# Substitutions in a nanobody against AvrRpt2

The target is the cysteine protease avirulence protein AvrRpt2 from Pseudomonas syringae pv. tomato.

Target sequence: GWFKKKSSKHETGGSSANADSSSVASDSTEKPLFRLTHVPYVSQGNERMGCWYACARMVGHSVEAGPRLGLPELYEGREGPAGLQDFSDVERFIHNEGLTRVDLPDNERFTHEELGALLYKHGPIIFGWKTPNDSWHMSVLTGVDKETSSITFHDPRQGPDLAMPLDYFNQRLAWQVPHAMLYR

Starting nanobody, numbered sequentially along the chain: QVQLQESGGGLVQPGGSLRLSCAASGFTFSDYLMNWVRQAPGEGREWVSSISPSGGGTYYADSVKGRFTIARDNVKNTLYLLMDSLKSDDTAVYYCARGTYFGPLLRRGSDSWGQGTQVTVSS

Modelled complex:
């Protein structure tokens, strides 16, 4: 399934910094709050598209517009909610959307500083996680707030500008797979 | 209207235990993830624990893991927090809060909170 582990090496990372605040010159690791403000929201909606498709559009809109928007043929050919069915679907998704894997820390824990630095360097980050109902889901990380010990994200099902505790994020992230966090 | 009523707070010595309760009404309790959040004097609100609608998933801040236990009774529409091995750092007003699908810190505005119950840990 989507979260099955597969070893893969990704040598090249392109990045575009759409960081908020043109008046601040310091990197994100020095601030209590770092949040990207230009990540458009895309709902997975009543069209039953998978969360992966909506997330690809959210991060793709921050870099470029055009026909490189998910894998419509997978959605069109499957009818109804289109999930990535196996690891080859995930690899095709990553390739077609120009995504790069974040190197996950061995201790299975991100700090605010690490997430802030990743967001500053790479822009919005797709992350896979297990919802309270034990379903696998994808959302888009948009910020960190050290004062509230939280991260901010867009969720294709629940809406934009949500927040969750950093401890909760670390407990639910899909650590078992190398593609748990992806950026464009 | 959503109503949340916390109780069970009090003064306790370090190492002691308390059991907080939250009576819920005005909504279908079993449909919602529920939270405990606390606020110490002069500080912002801190997420403590969450429990899934069914009760099958429990989640804790690192600062309380192993010491606190969240539970719910969907028949009695009641949320609980069992607090063991209490420390002075646990001194705060504890709030019961209706969550969302994610269990995050609640957004400001229309979020539903109780009035809170004071927990004081001092020797």
């Amino acid at each position: 399934g989507w979260f099955k582990k597969k070893s893969s090496k990704h040598e090249t990372g392109g990045s575009s910094a759409n960081a908020d605040s043109s008046s601040v010159a310091s990197d994100s690791t020095e601030k209590p709050l770092f949040r990207l403000t230009h990540v458009p929201y895309v709902s997975q909606g009543n069209e039953r598209m998978g969360c992966w498709y909506a997330c690809a559009r959210m991060v793709g809109h921050s870099v470029e517009a055009g026909p490189r928007l998910g894998l419509p043929e997978l959605y069109e050919g499957r009818e109804g909610p289109a999930g990535l069915q196996d690891f080859s679907d995930v690899e095709r998704f990553i390739h077609n959307e120009g995504l790069t894997r974040v190197d996950l820390p061995d201790n299975e824990r991100f700090t605010h500083e690490e997430l802030g630095a990743l967001l500053y360097k790479h822009g919005p980050i797709i992350f896979g996680w297990k919802t309270p109902n034990d379903s696998w889901h994808m959302s888009v990380l948009t910020g960190v707030d050290k004062e509230t010990s939280s991260i901010t994200f867009h969720d294709p099902r629940q809406g934009p500008d949500l927040a969750m505790p950093l401890d909760y994020f670390n407990q639910r992230l899909a650590w078992q797979v190398p593609h748990a966090m992806l950026y464009r | 209207q959503v109503q949340l009523q916390e109780s069970g707070g009090g003064l306790v010595q370090p190492g002691g235990s308390l059991r907080l309760s939250c009576a819920a009404s005005g909504f279908t309790f079993s449909d919602y993830l529920m939270n405990w959040v606390r606020q110490a004097p002069g500080e912002g609100r801190e997420w403590v624990s969450s429990i899934s609608p069914s009760g099958g998933g429990t989640y804790y801040a690192d600062s309380v893991k192993g010491r606190f236990t969240i539970a719910r009774d969907n028949v009695k529409n009641t949320l609980y927090l069992l607090m063991d091995s209490l420390k002075s750092d646990d001194t705060a007003v504890y709030y019961c809060a209706r969550g969302t699908y994610f269990g995050p810190l609640l957004r400001r505005g229309s979020d539903s909170w109780g009035q809170g119950t004071q927990v004081t840990v001092s020797s």

Every structure and binding outcome here comes from computation rather than experiment.

## Y101S+G103W+R107W

Q: In the binder's CDR3 loop, Tyr101 grazes the target, Gly103 has no steady contact and Arg107 rests on target Leu162. With Y101S+G103W+R107W, does the binder hold on any differently?

A: Yes, its predicted hold is far weaker. No reliable pose emerges, so contacts cannot explain why.

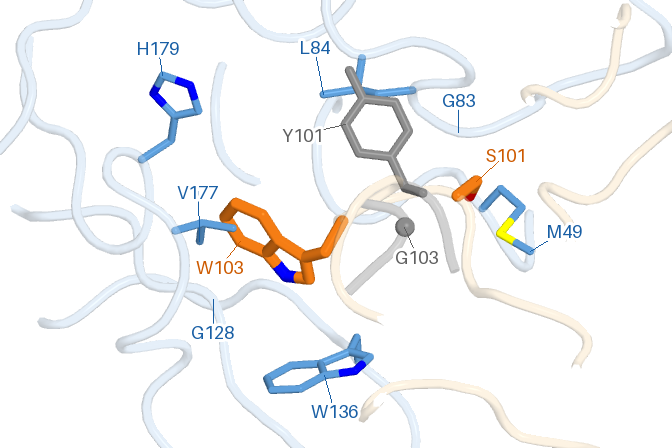
G103W and Y101S near target Trp136 and Val177, with the old binder overlaid on the new pose (old side chains gray, new orange, target blue). Each close-up shows one of several predicted models, with close polar atoms joined by dashes; the text counts only contacts that most of the models share.

## Y59N+F102Y+P104F

Q: Binder Tyr59, in CDR2, lies against target Tyr168 and Arg172, while Phe102 and Pro104 meet target Gln158 and Pro165 respectively. Is Y59N+F102Y+P104F a poorer binder than the parent sequence?

A: Yes, far poorer in the prediction, with no settled pose. Disturbing several packing residues together may be responsible.

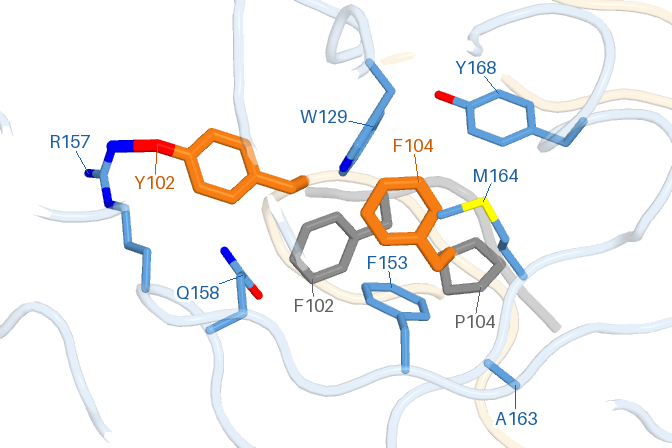
F102Y and P104F near target Gln158 and Tyr168.

## Y59W+F102T+G103I

Q: Does Y59W+F102T+G103I, which again alters the binder's contacts with target Tyr168 and Gln158, weaken binding?

A: No, predicted binding is about unchanged, and the parent sequence stays. Binder Trp59 keeps the tyrosine's partners, and Ile103 reaches target Trp129, Phe153, Asp155 and Gln158. That gain may be offset by lost packing at binder positions 102 and 107.

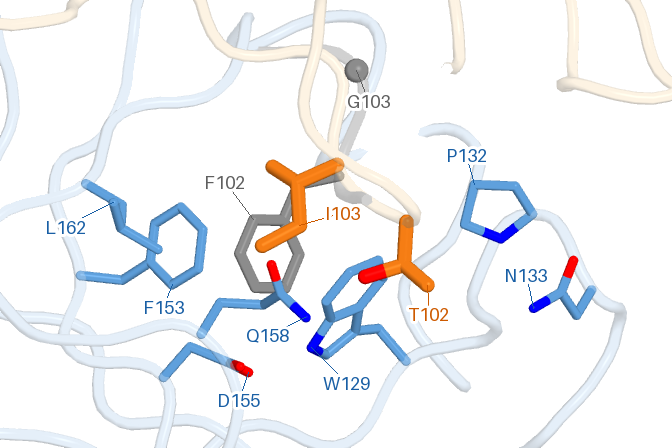
F102T and G103I near target Trp129, Phe153 and Gln158.

## Y101K+F102R+R107S

Q: Y101K+F102R+R107S replaces the binder side chains touching target Gln158 and Leu162. Does the hold change?

A: Yes, it is predicted to loosen. The mutant finds no dependable pose, leaving the cause open.

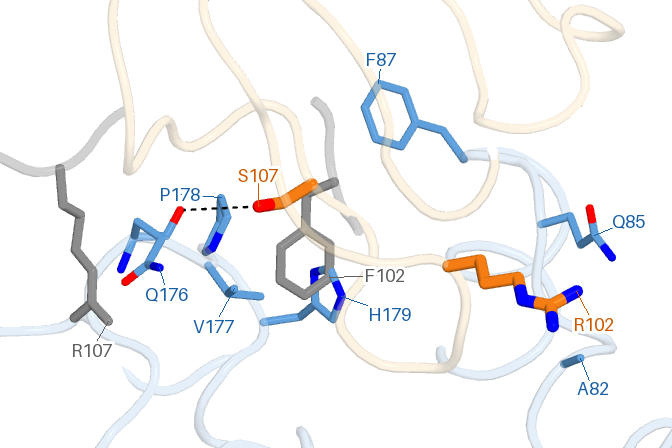
F102R and R107S near target Phe87 and Pro178, with the old binder overlaid.

## F102T+G103Y

Q: F102T+G103Y removes the binder's ring beside target Gln158 and adds one at the neighbouring glycine. Is this a poorer binder?

A: Probably, according to the prediction. Its placement is too uncertain to suggest a reason.

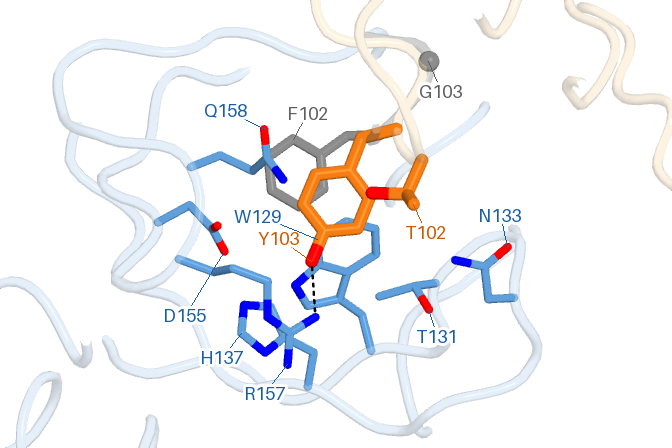
F102T and G103Y near target Trp129 and His137, with the old binder overlaid.

## Y101K+P104V+R107E

Q: Binder Pro104 and Arg107 lean on target Pro165 and Leu162. Does Y101K+P104V+R107E, which includes a charge reversal, make the binder weaker?

A: Yes, far weaker as modelled. With no trustworthy pose, no single substitution can be blamed.

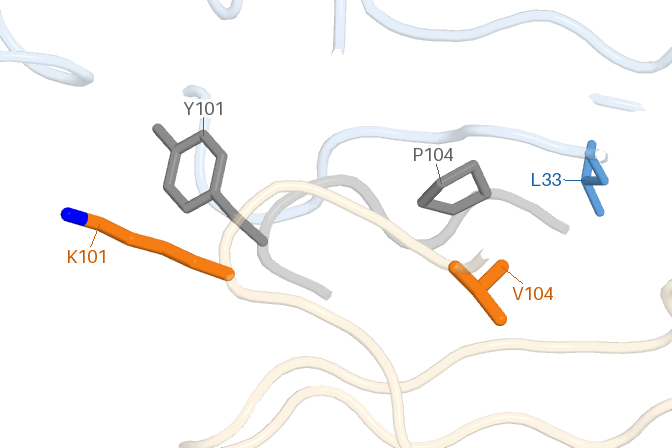
P104V and Y101K with target Leu33, the old binder overlaid.

## G103Y+P104V

Q: If G103Y+P104V replaces the binder's unengaged glycine and its proline against target Pro165, does the hold differ?

A: Not really; the predicted hold is similar, so the parent sequence stays. In a shifted pose, binder Tyr103 meets target Ala163 and Val104 keeps the proline's contact. Packing gained and lost elsewhere seems to balance.

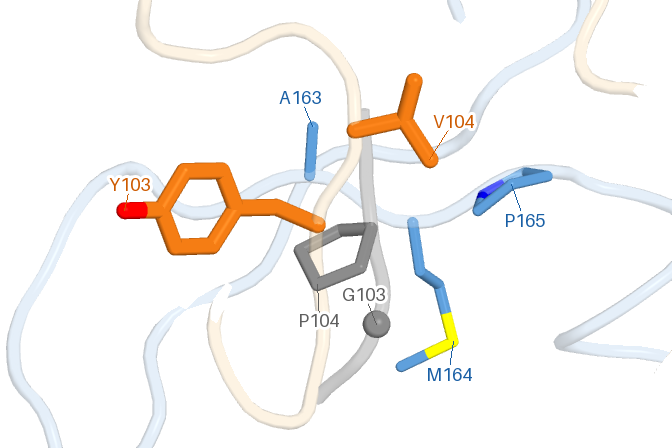
G103Y and P104V near target Ala163, Met164 and Pro165.

## F102T+L106V

Q: Binder Phe102 touches target Gln158, while Leu106 has no steady partner. Is F102T+L106V a poorer binder than the parent sequence?

A: No, it is predicted to be better, and it becomes the parent sequence. The pose shifts: binder Thr102 nestles against target Trp129, Phe153, Asp155 and Gln158, and Val106 against target Ser150, Ala163, Met164 and Pro165. These smaller, branched side chains may together let CDR3 sit closer.

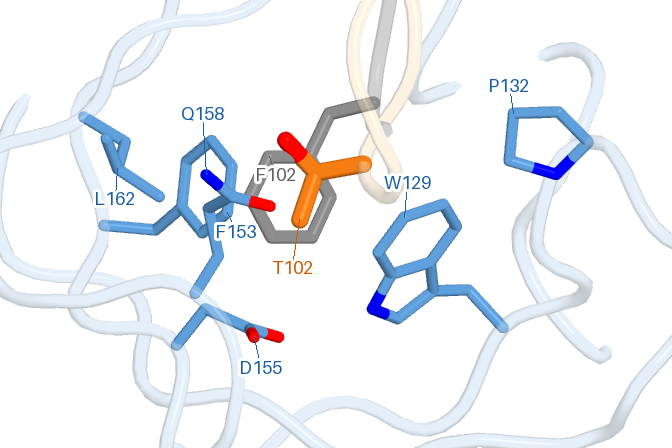
F102T near target Trp129, Phe153, Asp155 and Gln158.

## G103Y+P104V with Thr102 and Val106

Q: Binder Gly103 now skims target Pro132 and Tyr168, and Pro104 rests on target Pro165 and Tyr168. Does G103Y+P104V alter the hold here?

A: Yes, the predicted hold falls sharply, with no clear pose. This pair was tolerated earlier, so the repositioned loop may have less room for it.

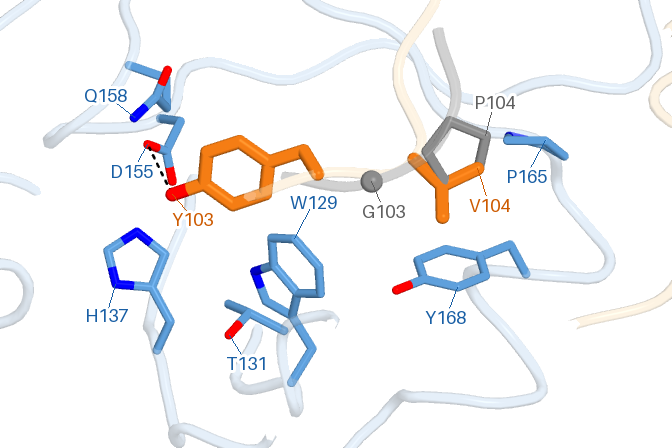
G103Y and P104V near target Trp129, Pro165 and Tyr168.

## Y101L+T102R+P104G

Q: Binder Tyr101 now hydrogen-bonds to target Arg157, Thr102 sits by target Trp129, and Pro104 by target Pro165. Is Y101L+T102R+P104G a poorer binder?

A: Yes, much poorer by computation, and without a reliable pose. A lost hydroxyl, a bulky arginine and a flexible glycine could each contribute.

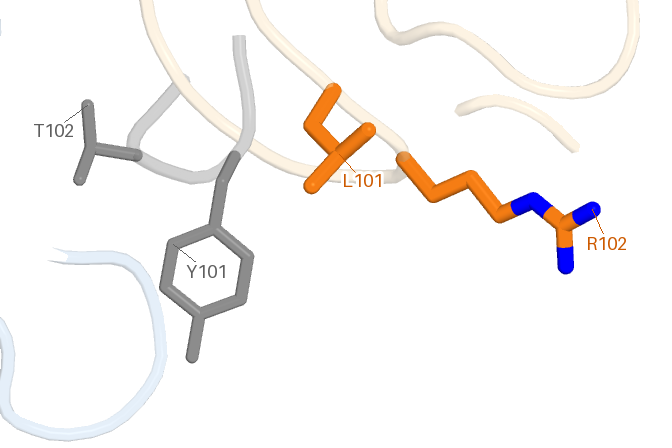
T102R and Y101L, with the old binder overlaid on the new pose.

## L33F+P104V

Q: Binder Leu33, in CDR1, touches target Pro132, and Pro104 touches target Pro165 and Tyr168. Does L33F+P104V weaken binding?

A: Yes, predicted binding is weaker. Binder Phe33 keeps the leucine's partner, but the pose shifts and Val104 moves to target Phe153, Ala163 and Met164. Leaving the proline's old site may be the cost.

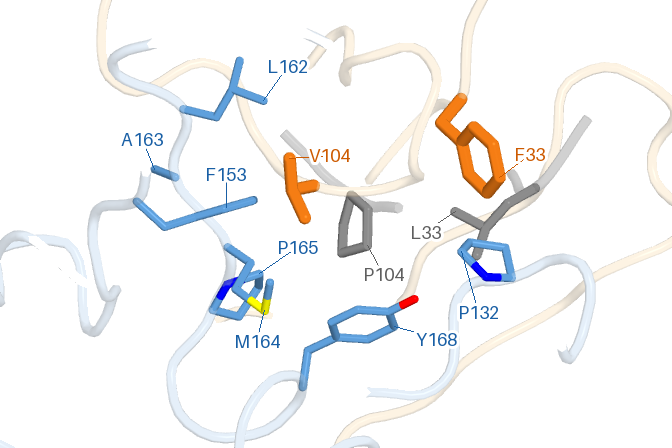
L33F and P104V near target Pro132, Phe153 and Met164.

## L33F+Y101K+P104V

Q: Binder Tyr101 lies against target Thr131, His137 and Arg157. If it changes along with the same pair, giving L33F+Y101K+P104V, does the hold differ?

A: Yes, this mutant is predicted to hold better and becomes the parent sequence. Binder Lys101 has no steady contact, yet Val104 occupies target Pro165 and Tyr168, and binder Asp62 and Thr102 gain hydrogen bonds to target Gln171 and Gln158. Only Y101K separates this mutant from the previous one, so it helps in this setting, perhaps by letting the loop settle differently.

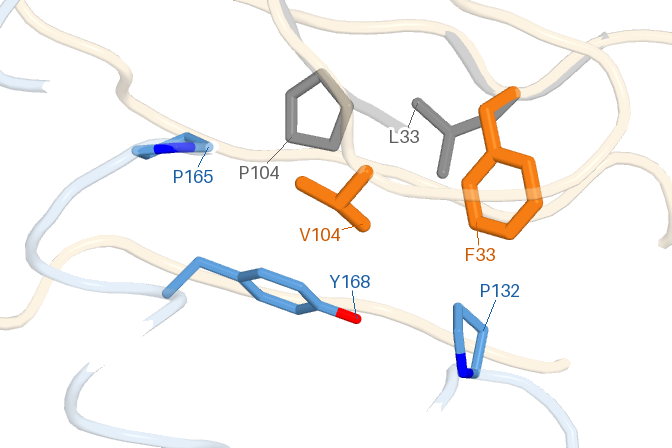
L33F and P104V near target Pro132, Pro165 and Tyr168, with the old binder overlaid.

## G56S+T100D+G103Y

Q: Binder Gly56 in CDR2 and Thr100 in CDR3 lack steady contacts, and Gly103 only brushes target Pro132. Is G56S+T100D+G103Y a poorer binder?

A: No, it is a better one in the model, and is carried forward as the parent sequence. Binder Tyr103 fits against target Trp129, Thr131, Asp155 and Gln158, hydrogen-bonding to His137 and Asp155. A ring with a hydroxyl suits this mixed aromatic and polar patch and plausibly explains the gain, though binder Ser56 and Asp100, still without partners, could act indirectly.

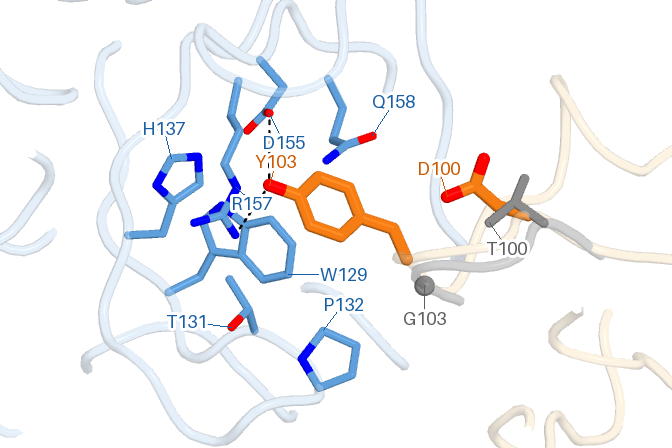
G103Y and T100D near target Trp129, His137 and Asp155.

## T102E+V104P

Q: Binder Thr102 contacts target Gln158, and Val104 spans target Pro165 and Tyr168. Does T102E+V104P make binding weaker?

A: Yes, it is expected to be weaker, even though binder Glu102 forms a salt bridge with target Arg157. Binder Pro104 misses target Pro165, and Tyr103 loses its bond to target His137, which may outweigh the new charge pair.

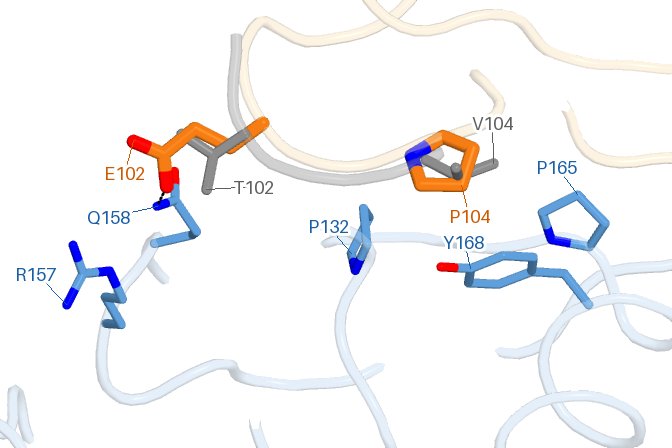
T102E and V104P near target Arg157, Pro165 and Tyr168.

## Y59G+Y103V

Q: Binder Tyr59 rests on target Tyr168, and Tyr103 covers the patch around target Trp129. Does Y59G+Y103V change the hold?

A: Yes, the computed hold is far weaker, with no convincing pose. Removing both rings probably strips away too much packing surface.

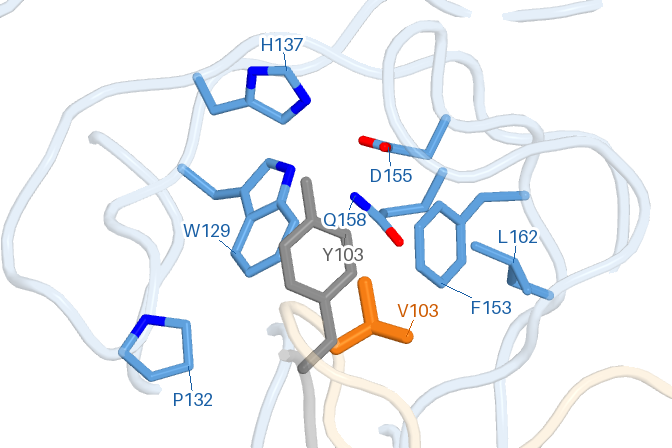
Y103V near target Trp129, His137 and Phe153.

## F33V+Y103T+R108T

Q: Binder Phe33 meets target Pro132, Tyr103 bonds to target His137 and Asp155, and binder Arg108 has no steady partner. Is F33V+Y103T+R108T a poorer binder?

A: Yes, far poorer as predicted. Binder Val33 keeps its contact, but the pose shifts and Thr103 takes over target Phe153 and Leu162 from binder Leu105. Threonine may be too short to fill the tyrosine's site.

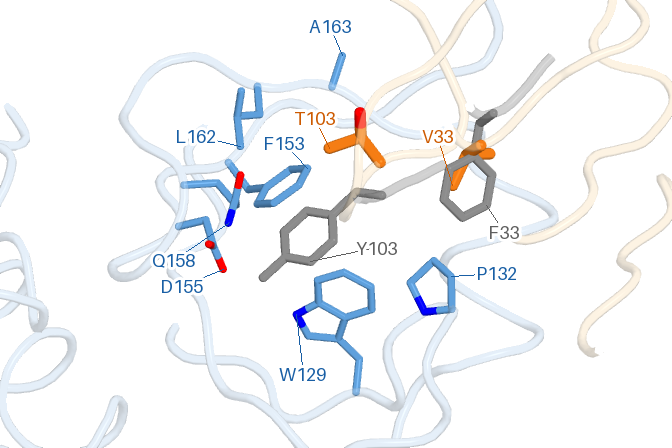
Y103T and F33V near target Pro132, Phe153 and Leu162.

## T102R+Y103L+R107S

Q: Binder Thr102 and Tyr103 both touch target Gln158, while Arg107 grazes target Asp161. Does T102R+Y103L+R107S weaken binding?

A: No, modelled binding is about the same, and the parent sequence stays. Binder Arg102 and Leu103 both contact target Gln158, and binder Arg108 gains a hydrogen bond to the backbone of target Asp161. That bond and leucine's bulk may compensate for the missing tyrosine.

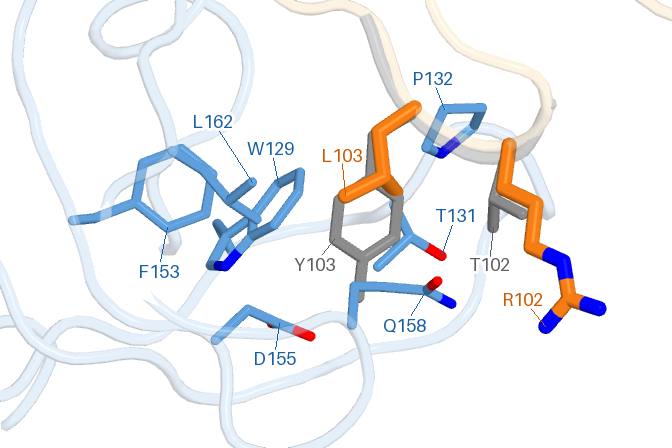
T102R and Y103L near target Trp129 and Gln158.

## T102W+Y103G

Q: T102W+Y103G enlarges the binder residue beside target Gln158 and removes the ring against target Trp129. Does the binder hold on differently?

A: Yes, it loses much of its predicted hold. Binder Trp102 lies on target Arg157 and Gln158, but Gly103 hardly makes contact, and Leu105 leaves target Phe153 and Leu162. A neighbouring ring apparently cannot stand in for the tyrosine.

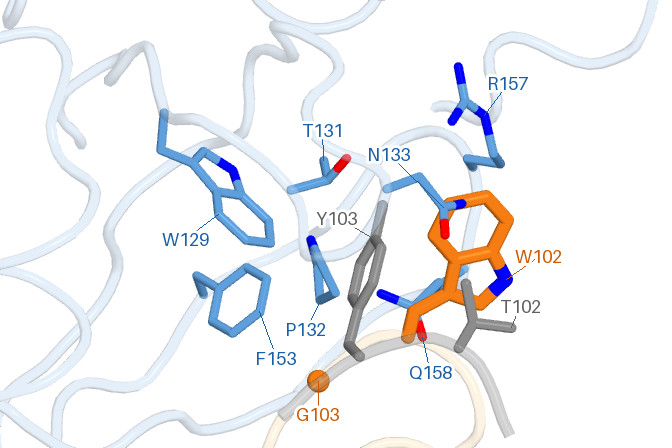
T102W and Y103G near target Trp129, Arg157 and Gln158.

## L33F+G56S+T100D+Y101K+F102T+G103Y+P104V+L106V

The best design carries these substitutions and is predicted to bind far better than the start, with a confidently modelled interface.

Final sequence: QVQLQESGGGLVQPGGSLRLSCAASGFTFSDYFMNWVRQAPGEGREWVSSISPSGSGTYYADSVKGRFTIARDNVKNTLYLLMDSLKSDDTAVYYCARGDKTYVLVRRGSDSWGQGTQVTVSS

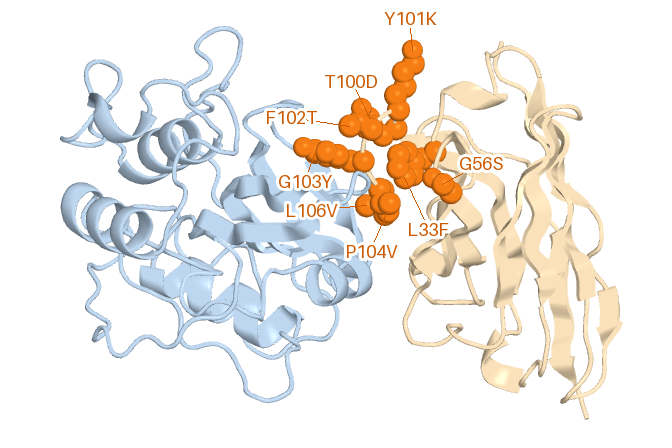
The whole final complex, with the target pale blue, the binder pale orange and side chains that differ from the start as orange spheres.

The predictions favor compact, branched side chains at binder positions 104 and 106, over target Ala163 to Pro165 and Tyr168, with binder Leu105 against target Phe153 and Leu162. Outside CDR3, binder Phe33 covers target Pro132, the rings of binder Trp47 and Tyr59 meet target Tyr168, and binder Asp62 pairs with target Arg109.

They also favor binder Thr102 beside target Gln158, and binder Tyr103 against target Trp129, His137 and Asp155. Context matters: mutants introducing that tyrosine bring no gain in earlier parent sequences, and Lys101 is part of an improvement only in a loop that already has Thr102 and Val106.

Once the loop is arranged this way, the predictions argue against small residues at binder position 103. Mutants with glycine, valine or threonine there fare far worse, while one with leucine holds level, although each carries other substitutions. With the same caveat, they argue against giving up the aromatic ring at binder position 59.